User: An exposed valine lies between two arginines on one strand of this target, a bacterial protein of the polyketide cyclase / dehydrase and lipid transport family. How does a 67-residue minibinder meet that site?

Target: MHPGLLGPPPTAALGPAKPAANTALATTRAQEPVRSSTRRSDFVRSVQRLVLPPGRDAAWVAREYMRWLPQALGPILRVETAGERSCIYAWPLAAPLLELTLAPARSSPDRQLLYVTGGSLADIEASARPRLEFRVVAGGETLLAAIHDFAPRLPWPIYILTQARAHLWVMRRFGRHLAQMAGLPAAA

Starting binder: MSEEEKKEIKEFLVEQFADSGVSEEFIKAMKEALSSDNLEALQRVLIKNGGRPFIFYPDVLREVMRE

Predicted complex (target, then binder):
């Protein structure tokens, strides 16, 4: 039993991607961080500690997240996945809110790294490598769901009151979903 | 939570910032606060060097730093 299971939601997916850029990021991560005058600590970062269902890995979690997301939000939210790219749409908008592109060179069964590569909610040019990560820790019992370096297009006061709250709500629900699949009681 | 799980999560938290281009000084201060299990020191480091509006999940920090 994990007494601190809390599930604030991660950022949903966006935008077009180029595989060569993802490979270059993977090879240069250890050498030098990409810098600009605005990138440092001004970006959204979050971590949620979730239960990993027995026998599952991060690769399954990434697929389950994309499958589960429209079920949780009903007909308002739609996810279209083609290969490594998942686009999240909200009715009635035709353009994706977010696009996530899996980085295979930086992903494994225990780590799934999905770059935010587009969408109307993300300021892609403000951040070098915004991403969603699922990572297995503690020998397979704990899943970390994290957002790295996300730059919202919404102004900060609006982002904090709207998108961030939606994000937290979604991840709390996803954490509950995973705990139920692990056979844990929904409430004490 | 096991001590190995705590260590892994602390390392992950440091890694989350290391890719952001923050200073080595900030990373060192963060590691020191995490290794000493001093939540107040970690919060000071994050506030001082974390910038304006910044989303933390303090419950994860509390659980990792709890004896």
């Amino acid at each position: 039993m994990h007494p601190g299971l809390l599930g604030p939601p991660p950022t949903a997916a966006l935008g077009p991607a180029k595989p060569a850029a993802n490979t270059a990021l993977a090879t240069t991560r250890a050498q030098e961080p990409v810098r600009s005058s605005t990138r440092r600590s001004d970006f959204v970062r979050s971590v949620q500690r979730l239960v990993l269902p027995p026998g599952r890995d991060a690769a399954w979690v990434a697929r389950e997240y994309m499958r589960w997301l429209p079920q949780a939000l009903g007909p308002i939210l739609r996810v279209e996945t083609a290969g490594e790219r998942s686009c999240i749409y909200a009715w009635p908008l035709a353009a994706p809110l977010l696009e996530l592109t899996l980085a295979p060179a930086r992903s494994s069964p225990d780590r799934q790294l999905l770059y935010v590569t587009g969408g109307s909610l993300a300021d892609i040019e403000a951040s070098a490598r915004p991403r969603l990560e699922f990572r297995v820790v503690a020998g397979g019992e704990t899943l970390l769901a994290a957002i790295h370096d996300f730059a919202p297009r919404l102004p900060w006061p609006i982002y904090i009151l709207t998108q961030a709250r939606a994000h937290l709500w979604v991840m709390r629900r996803f954490g509950r979903h995973l705990a139920q699949m692990a056979g844990l009681p929904a409430a004490a | 939570m096991s001590e190995e799980e705590k260590k892994e999560i602390k390392e992950f938290l440091v890694e989350q910032f290391a890719d952001s281009g923050v200073s080595e000084e900030f990373i060192k201060a963060m590691k020191e606060a995490l290794s000493s299990d001093n939540l107040e020191a970690l919060q000071r480091v994050l506030i001082k060097n974390g910038g304006r509006p910044f989303i933390f999940y303090p419950d994860v920090l509390r659980e990792v730093m709890r004896e």

Reply: Its first helix lies across the target's sheet, over that valine, Val47, and between Arg45 and Arg49. A later binder loop reaches toward the target's helical residues Tyr159, Ile160 and Leu168. All structures and binding outcomes here are computed by a model, not measured.

User: What happens with glutamate in place of Leu13 in the binder's first helix?

Reply: This variant is expected to be a far weaker binder. Leu13 rests against the target's Val47, whereas with glutamate no reliable pose emerges. A charge is probably costly in these nonpolar surroundings, whether at the interface or within the binder's own fold.

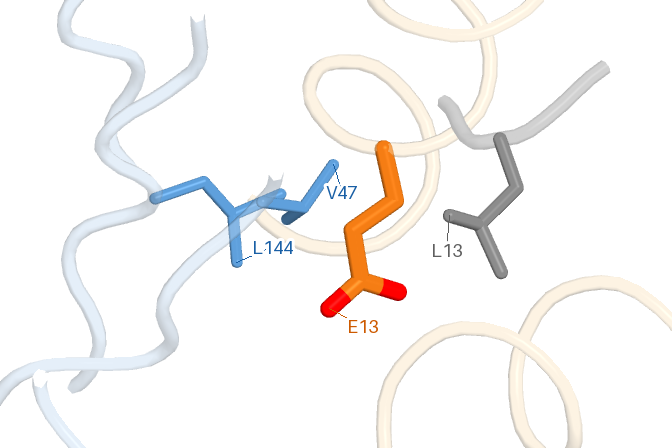
Glutamate in place of Leu13, laid onto the earlier pose near the target's Val47 and Leu144, with the old side chain gray, the new one orange and target residues blue. These views use one predicted model apiece and draw its polar contacts as dashes; only those that persist from model to model count as bonds in the text.

User: And tyrosine in place of Glu5, in the same helix?

Reply: That edit is expected to reduce affinity. Glu5 forms a salt bridge with the target's Arg49, lies against Ala138 and Thr142, and hydrogen-bonds to the latter. Tyrosine manages only a hydrogen bond to Arg49, and the binder's Met1 and Leu13 lose their contacts. The rigid ring may fit poorly beside Ala138 and Thr142.

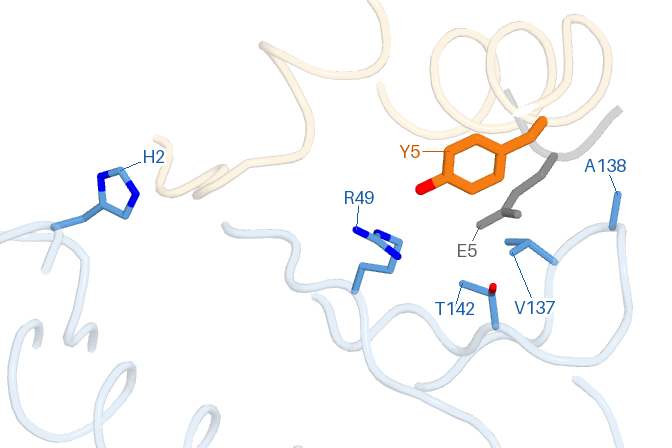
Tyrosine in place of Glu5, with the target's Arg49, Ala138 and Thr142.

User: What about phenylalanine in place of Ala18?

Reply: Weaker binding is expected. Neither side chain has a lasting target contact at this first-helix position, but the pose shifts, and the binder's Gln16 trades its hydrogen bonds to the target backbone at Ser46 and Ile147 for one to His148. The effect appears indirect.

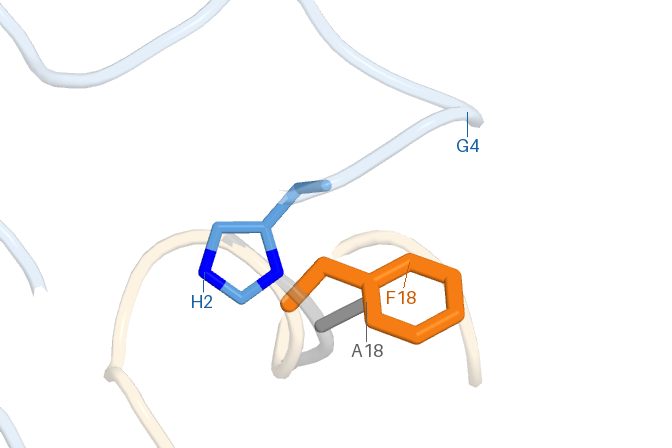
Phenylalanine in place of Ala18, with the old binder laid onto the new pose and the target's His2 and Gly4 drawn.

User: Suppose we combine valine in place of Glu15, methionine in place of Gln16 and valine in place of Ala18?

Reply: Together they are expected to reduce affinity sharply, and the model cannot place the binder with confidence. The edits remove Glu15's salt bridge to the target's Arg135 and Gln16's hydrogen-bonding amide, while adding two valines, which suit helices poorly. This variant cannot show which change matters.

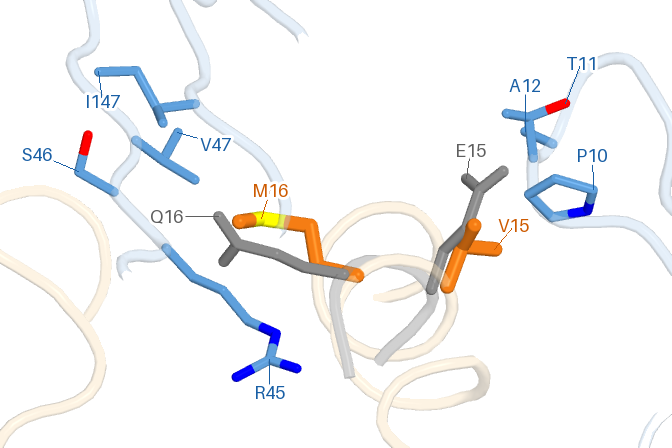
Methionine in place of Gln16 and valine in place of Glu15, with the target's Arg45, Ser46, Val47 and Ile147.

User: How about aspartate in place of Glu8, leucine in place of Phe12 and glutamine in place of Glu63?

Reply: Expected affinity is about unchanged. Aspartate preserves Glu8's contact with the target's Val137 and its hydrogen bond to the Ala138 backbone. Leucine still covers Val47 and Leu144 but lacks Phe12's reach to Glu133, Arg135 and Ala146. In the binder's last helix, glutamine only grazes Arg49, where Glu63 makes a salt bridge. A new contact between the binder's Phe56 and the target's Val44 may offset these losses. The starting design remains the current lead.

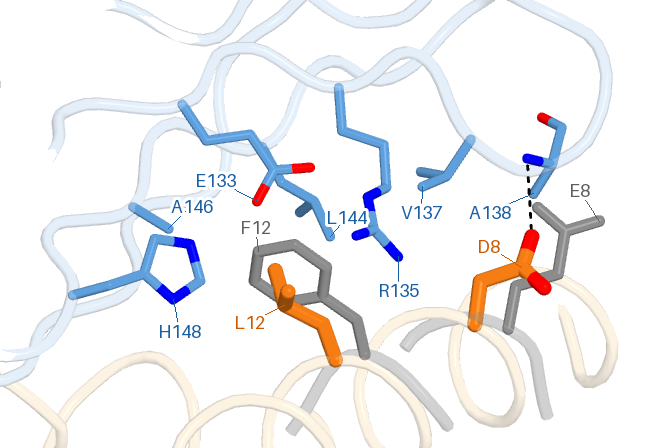
Leucine in place of Phe12 and aspartate in place of Glu8, with the target's Arg135, Val137, Ala138 and Leu144.

User: What of glutamine in place of Glu4, methionine in place of Phe54 and methionine in place of Tyr57?

Reply: This combination is expected to enhance affinity and becomes the current lead. Position 4 has no persistent target contact either way. In the binder's loop, Met54 gives up phenylalanine's contacts with the target's Ser41 and Arg45, while Met57 lies along Arg45, Ser46 and Val47, where tyrosine touched Ser46 and Leu168. The pose shifts, taking the binder's Leu13 off Val47 and bringing its Phe56 against Val44 and Ser46. The loop may sit better along the strand, though no single edit can be credited.

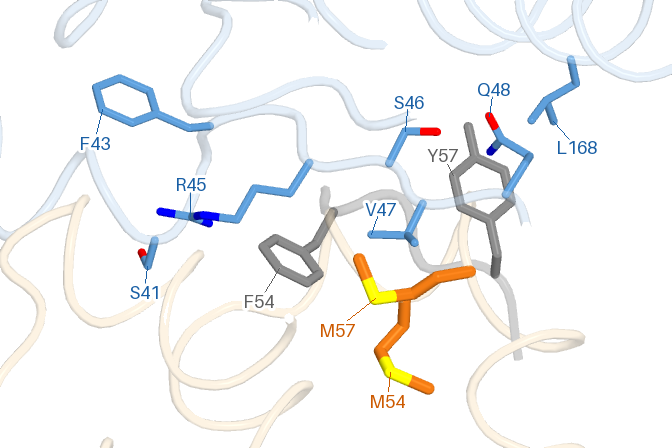
Methionine in place of both Tyr57 and Phe54, with the target's Ser41, Arg45, Ser46, Val47 and Leu168.

User: What does threonine in place of Glu8 do?

Reply: A much weaker binder is expected, with no dependable pose. Glu8 leans on the target's Val137 and accepts a hydrogen bond from the Ala138 backbone. Since aspartate retains both, a carboxylate may be what this spot needs. Threonine's branched side chain could also strain the helix.

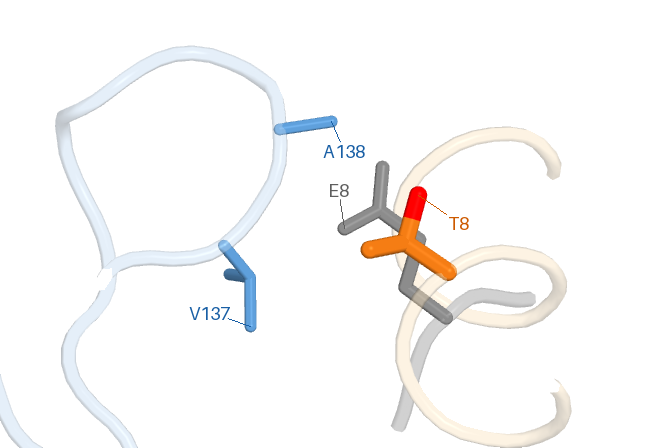
Threonine in place of Glu8, with the target's Val137 and Ala138.

User: And methionine in place of Glu8, with aspartate in place of Val22 and tryptophan in place of Arg52?

Reply: These edits are expected to reduce affinity greatly, and the pose is again uncertain. Methionine cannot reproduce Glu8's hydrogen bond. In the binder's loops, Val22 has no regular target contact, but Arg52 touches the target's Trp156 and forms a salt bridge with Asp42, which tryptophan cannot do. Losing the acid at position 8 is a plausible cause, but it is not isolated here.

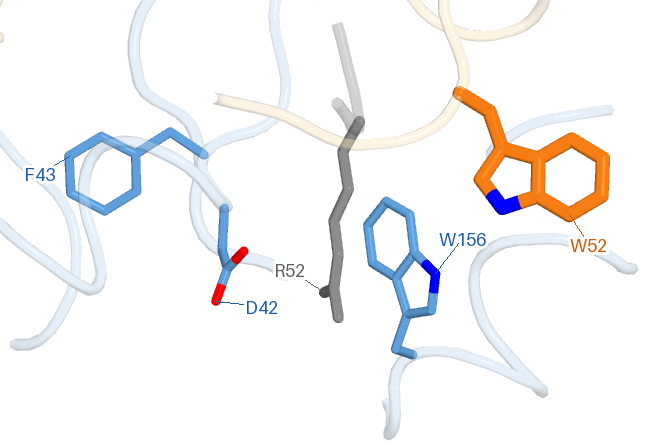
Tryptophan in place of Arg52, laid onto the earlier pose beside the target's Asp42, Phe43 and Trp156.

User: What about methionine in place of Gln16 by itself?

Reply: The variant is expected to be a stronger binder, and it takes over as the current lead. Methionine retains glutamine's contacts with the target's Arg45 and His148, drops the hydrogen bond to the Ile147 backbone, and reaches Val47. Covering that valine seems worth more than the polar bond. Elsewhere, the binder's Phe56 gains a backbone-to-backbone hydrogen bond with Val47, and its Arg52 leaves Asp42. The earlier loss with this methionine therefore probably reflects the accompanying valines or the different loop.

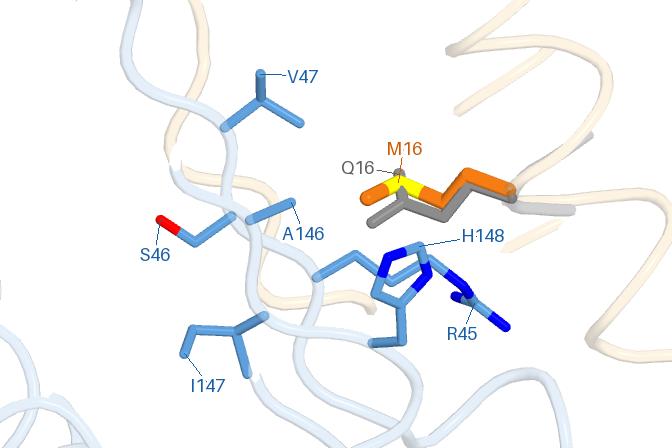
Methionine in place of Gln16, with the target's Arg45, Val47, Ile147 and His148.

User: And next door, tyrosine in place of Phe17?

Reply: That is expected to enhance affinity, so it joins the current lead. Both rings lie against the target's Arg45, and aromatic faces generally suit arginine's flat, charged end. The added hydroxyl makes no identified contact, so the contacts leave the gain unexplained.

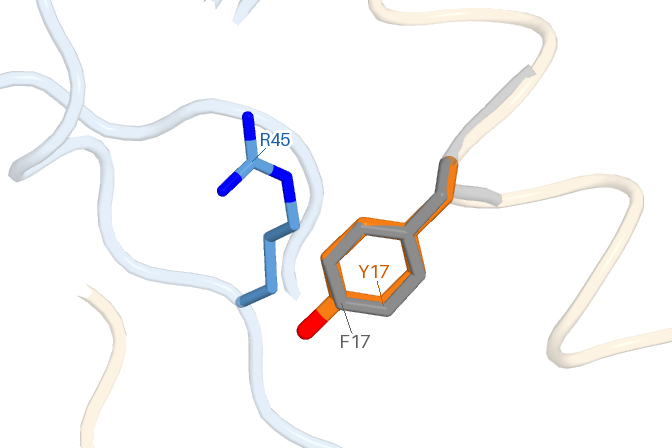
Tyrosine in place of Phe17, with the target's Arg45.

User: What happens with asparagine in place of Phe56 in the binder's loop?

Reply: Expect a weaker binder. Phe56 nestles among the target's Val44, Ser46, Tyr159, Ile160 and Ala164, while its backbone hydrogen-bonds to Ser46, Val47 and Gln48. Asparagine touches only Gln48 and Leu168, and the pose shifts. A small polar side chain probably cannot fill this largely nonpolar space and hold the loop against the strand.

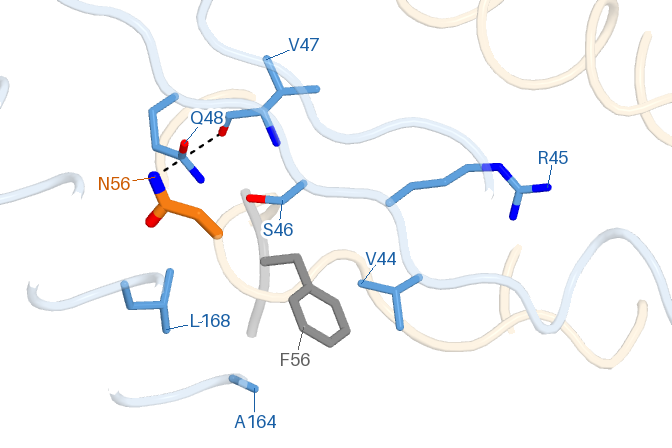
Asparagine in place of Phe56, with the target's Val44, Ser46, Gln48, Ala164 and Leu168.

User: How about proline in place of Glu8, aspartate in place of Gly21 and leucine in place of Phe56?

Reply: A large drop in affinity is expected. Proline loses Glu8's hold on the target's Val137 and Ala138 and may distort the helix. Asp21 merely brushes Ala128, Arg129 and Asp149, much as glycine brushes Val34 and Ser36. Leu56 touches Arg45 and leaves phenylalanine's niche. As the pose shifts, the binder's Met1 and Glu5 also part from Arg49. Positions 8 and 56 are both suspects, but their shares cannot be separated.

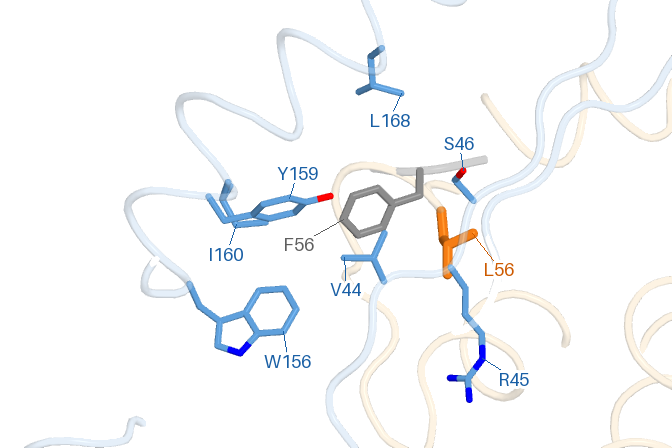
Leucine in place of Phe56, with the target's Val44, Arg45, Tyr159 and Ile160.

User: What about phenylalanine in place of Glu15?

Reply: This edit is expected to reduce affinity. In the current lead, Glu15 forms salt bridges with the target's Arg111 and Arg135. Phenylalanine exchanges them for contact with His148, the pose moves, and the binder's Phe56 loses its backbone pairing with Val47. The arginines appear to prefer an acid, even though the binder's Asp19 finds a new salt bridge with Arg129.

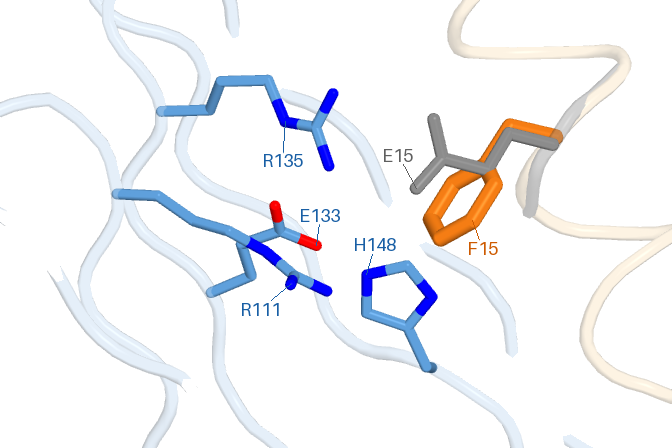
Phenylalanine in place of Glu15, with the target's Arg111, Arg135 and His148.

User: And leucine in place of Gly21?

Reply: Essentially no change in affinity is expected, and the current lead stands. This loop glycine only skims the target's Val34 and Ser36, and leucine finds no consistent partner, so the added bulk apparently has nothing to bind.

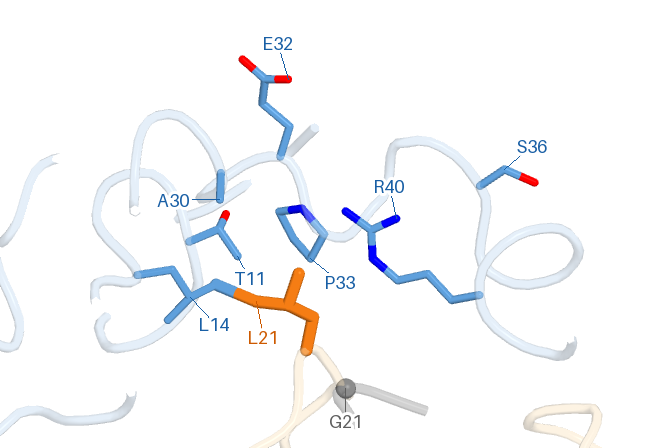
Leucine in place of Gly21, with the target's Glu32, Pro33, Ser36 and Arg40.

User: What does methionine in place of Glu5 do?

Reply: It is expected to make a stronger binder and is carried forward. Methionine gives up the salt bridge to the target's Arg49 and the hydrogen bond to Thr142, but stays against Ala138 and Thr142 and adds Glu141. Elsewhere, the binder's Asn49 gains a hydrogen bond to Arg45, while its Met57 leaves Ser46. Tyrosine also lacks the salt bridge but loses the packing too, so flexible packing here seems to matter more than charge.

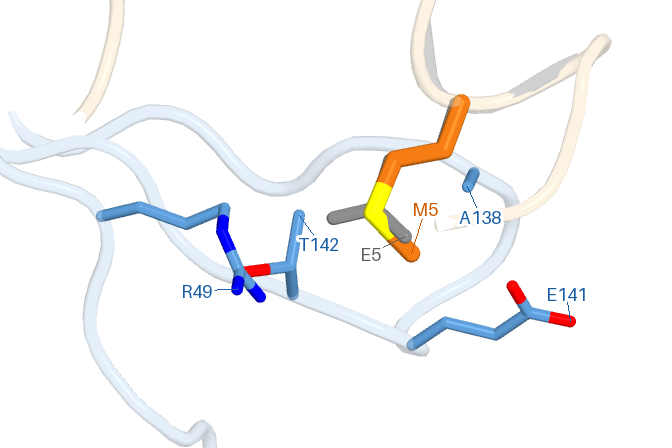
Methionine in place of Glu5, with the target's Arg49, Ala138, Glu141 and Thr142.

User: Which design comes out best overall?

Reply: That last variant, which has a confidently modelled interface and is expected to be a far stronger binder than the start. It carries Gln4, Met5, Met16, Tyr17, Met54 and Met57.

Final binder: MSEQMKKEIKEFLVEMYADSGVSEEFIKAMKEALSSDNLEALQRVLIKNGGRPMIFMPDVLREVMRE

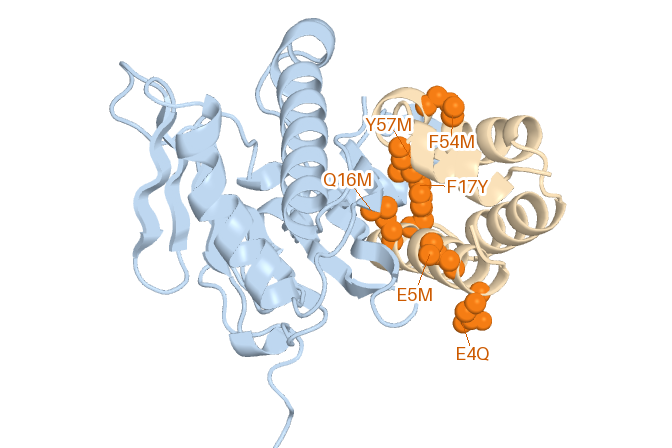
The final complex, with the target pale blue, the binder pale orange and side chains that differ from the start as orange spheres.

User: So what does this target want from a binder?

Reply: The predictions favor nonpolar cover over the target's Val47 and Leu144, supplied by the binder's Ile9, Phe12, Met16, Met57 and Val60, with leucine a possible alternative at position 12. They favor a flexible nonpolar side chain at position 5, tyrosine at 17 against the target's Arg45, and phenylalanine at 56, lodged between strand and helix with its backbone bonded to the strand. Acids are preferred at position 8, for the target's Ala138 backbone, and at 15, for Arg111 and Arg135, while position 21 appears permissive.

They argue against glutamate at binder position 13, aromatic rings at 5, 15 or 18, a small polar residue at 56, and giving up the acid at 8.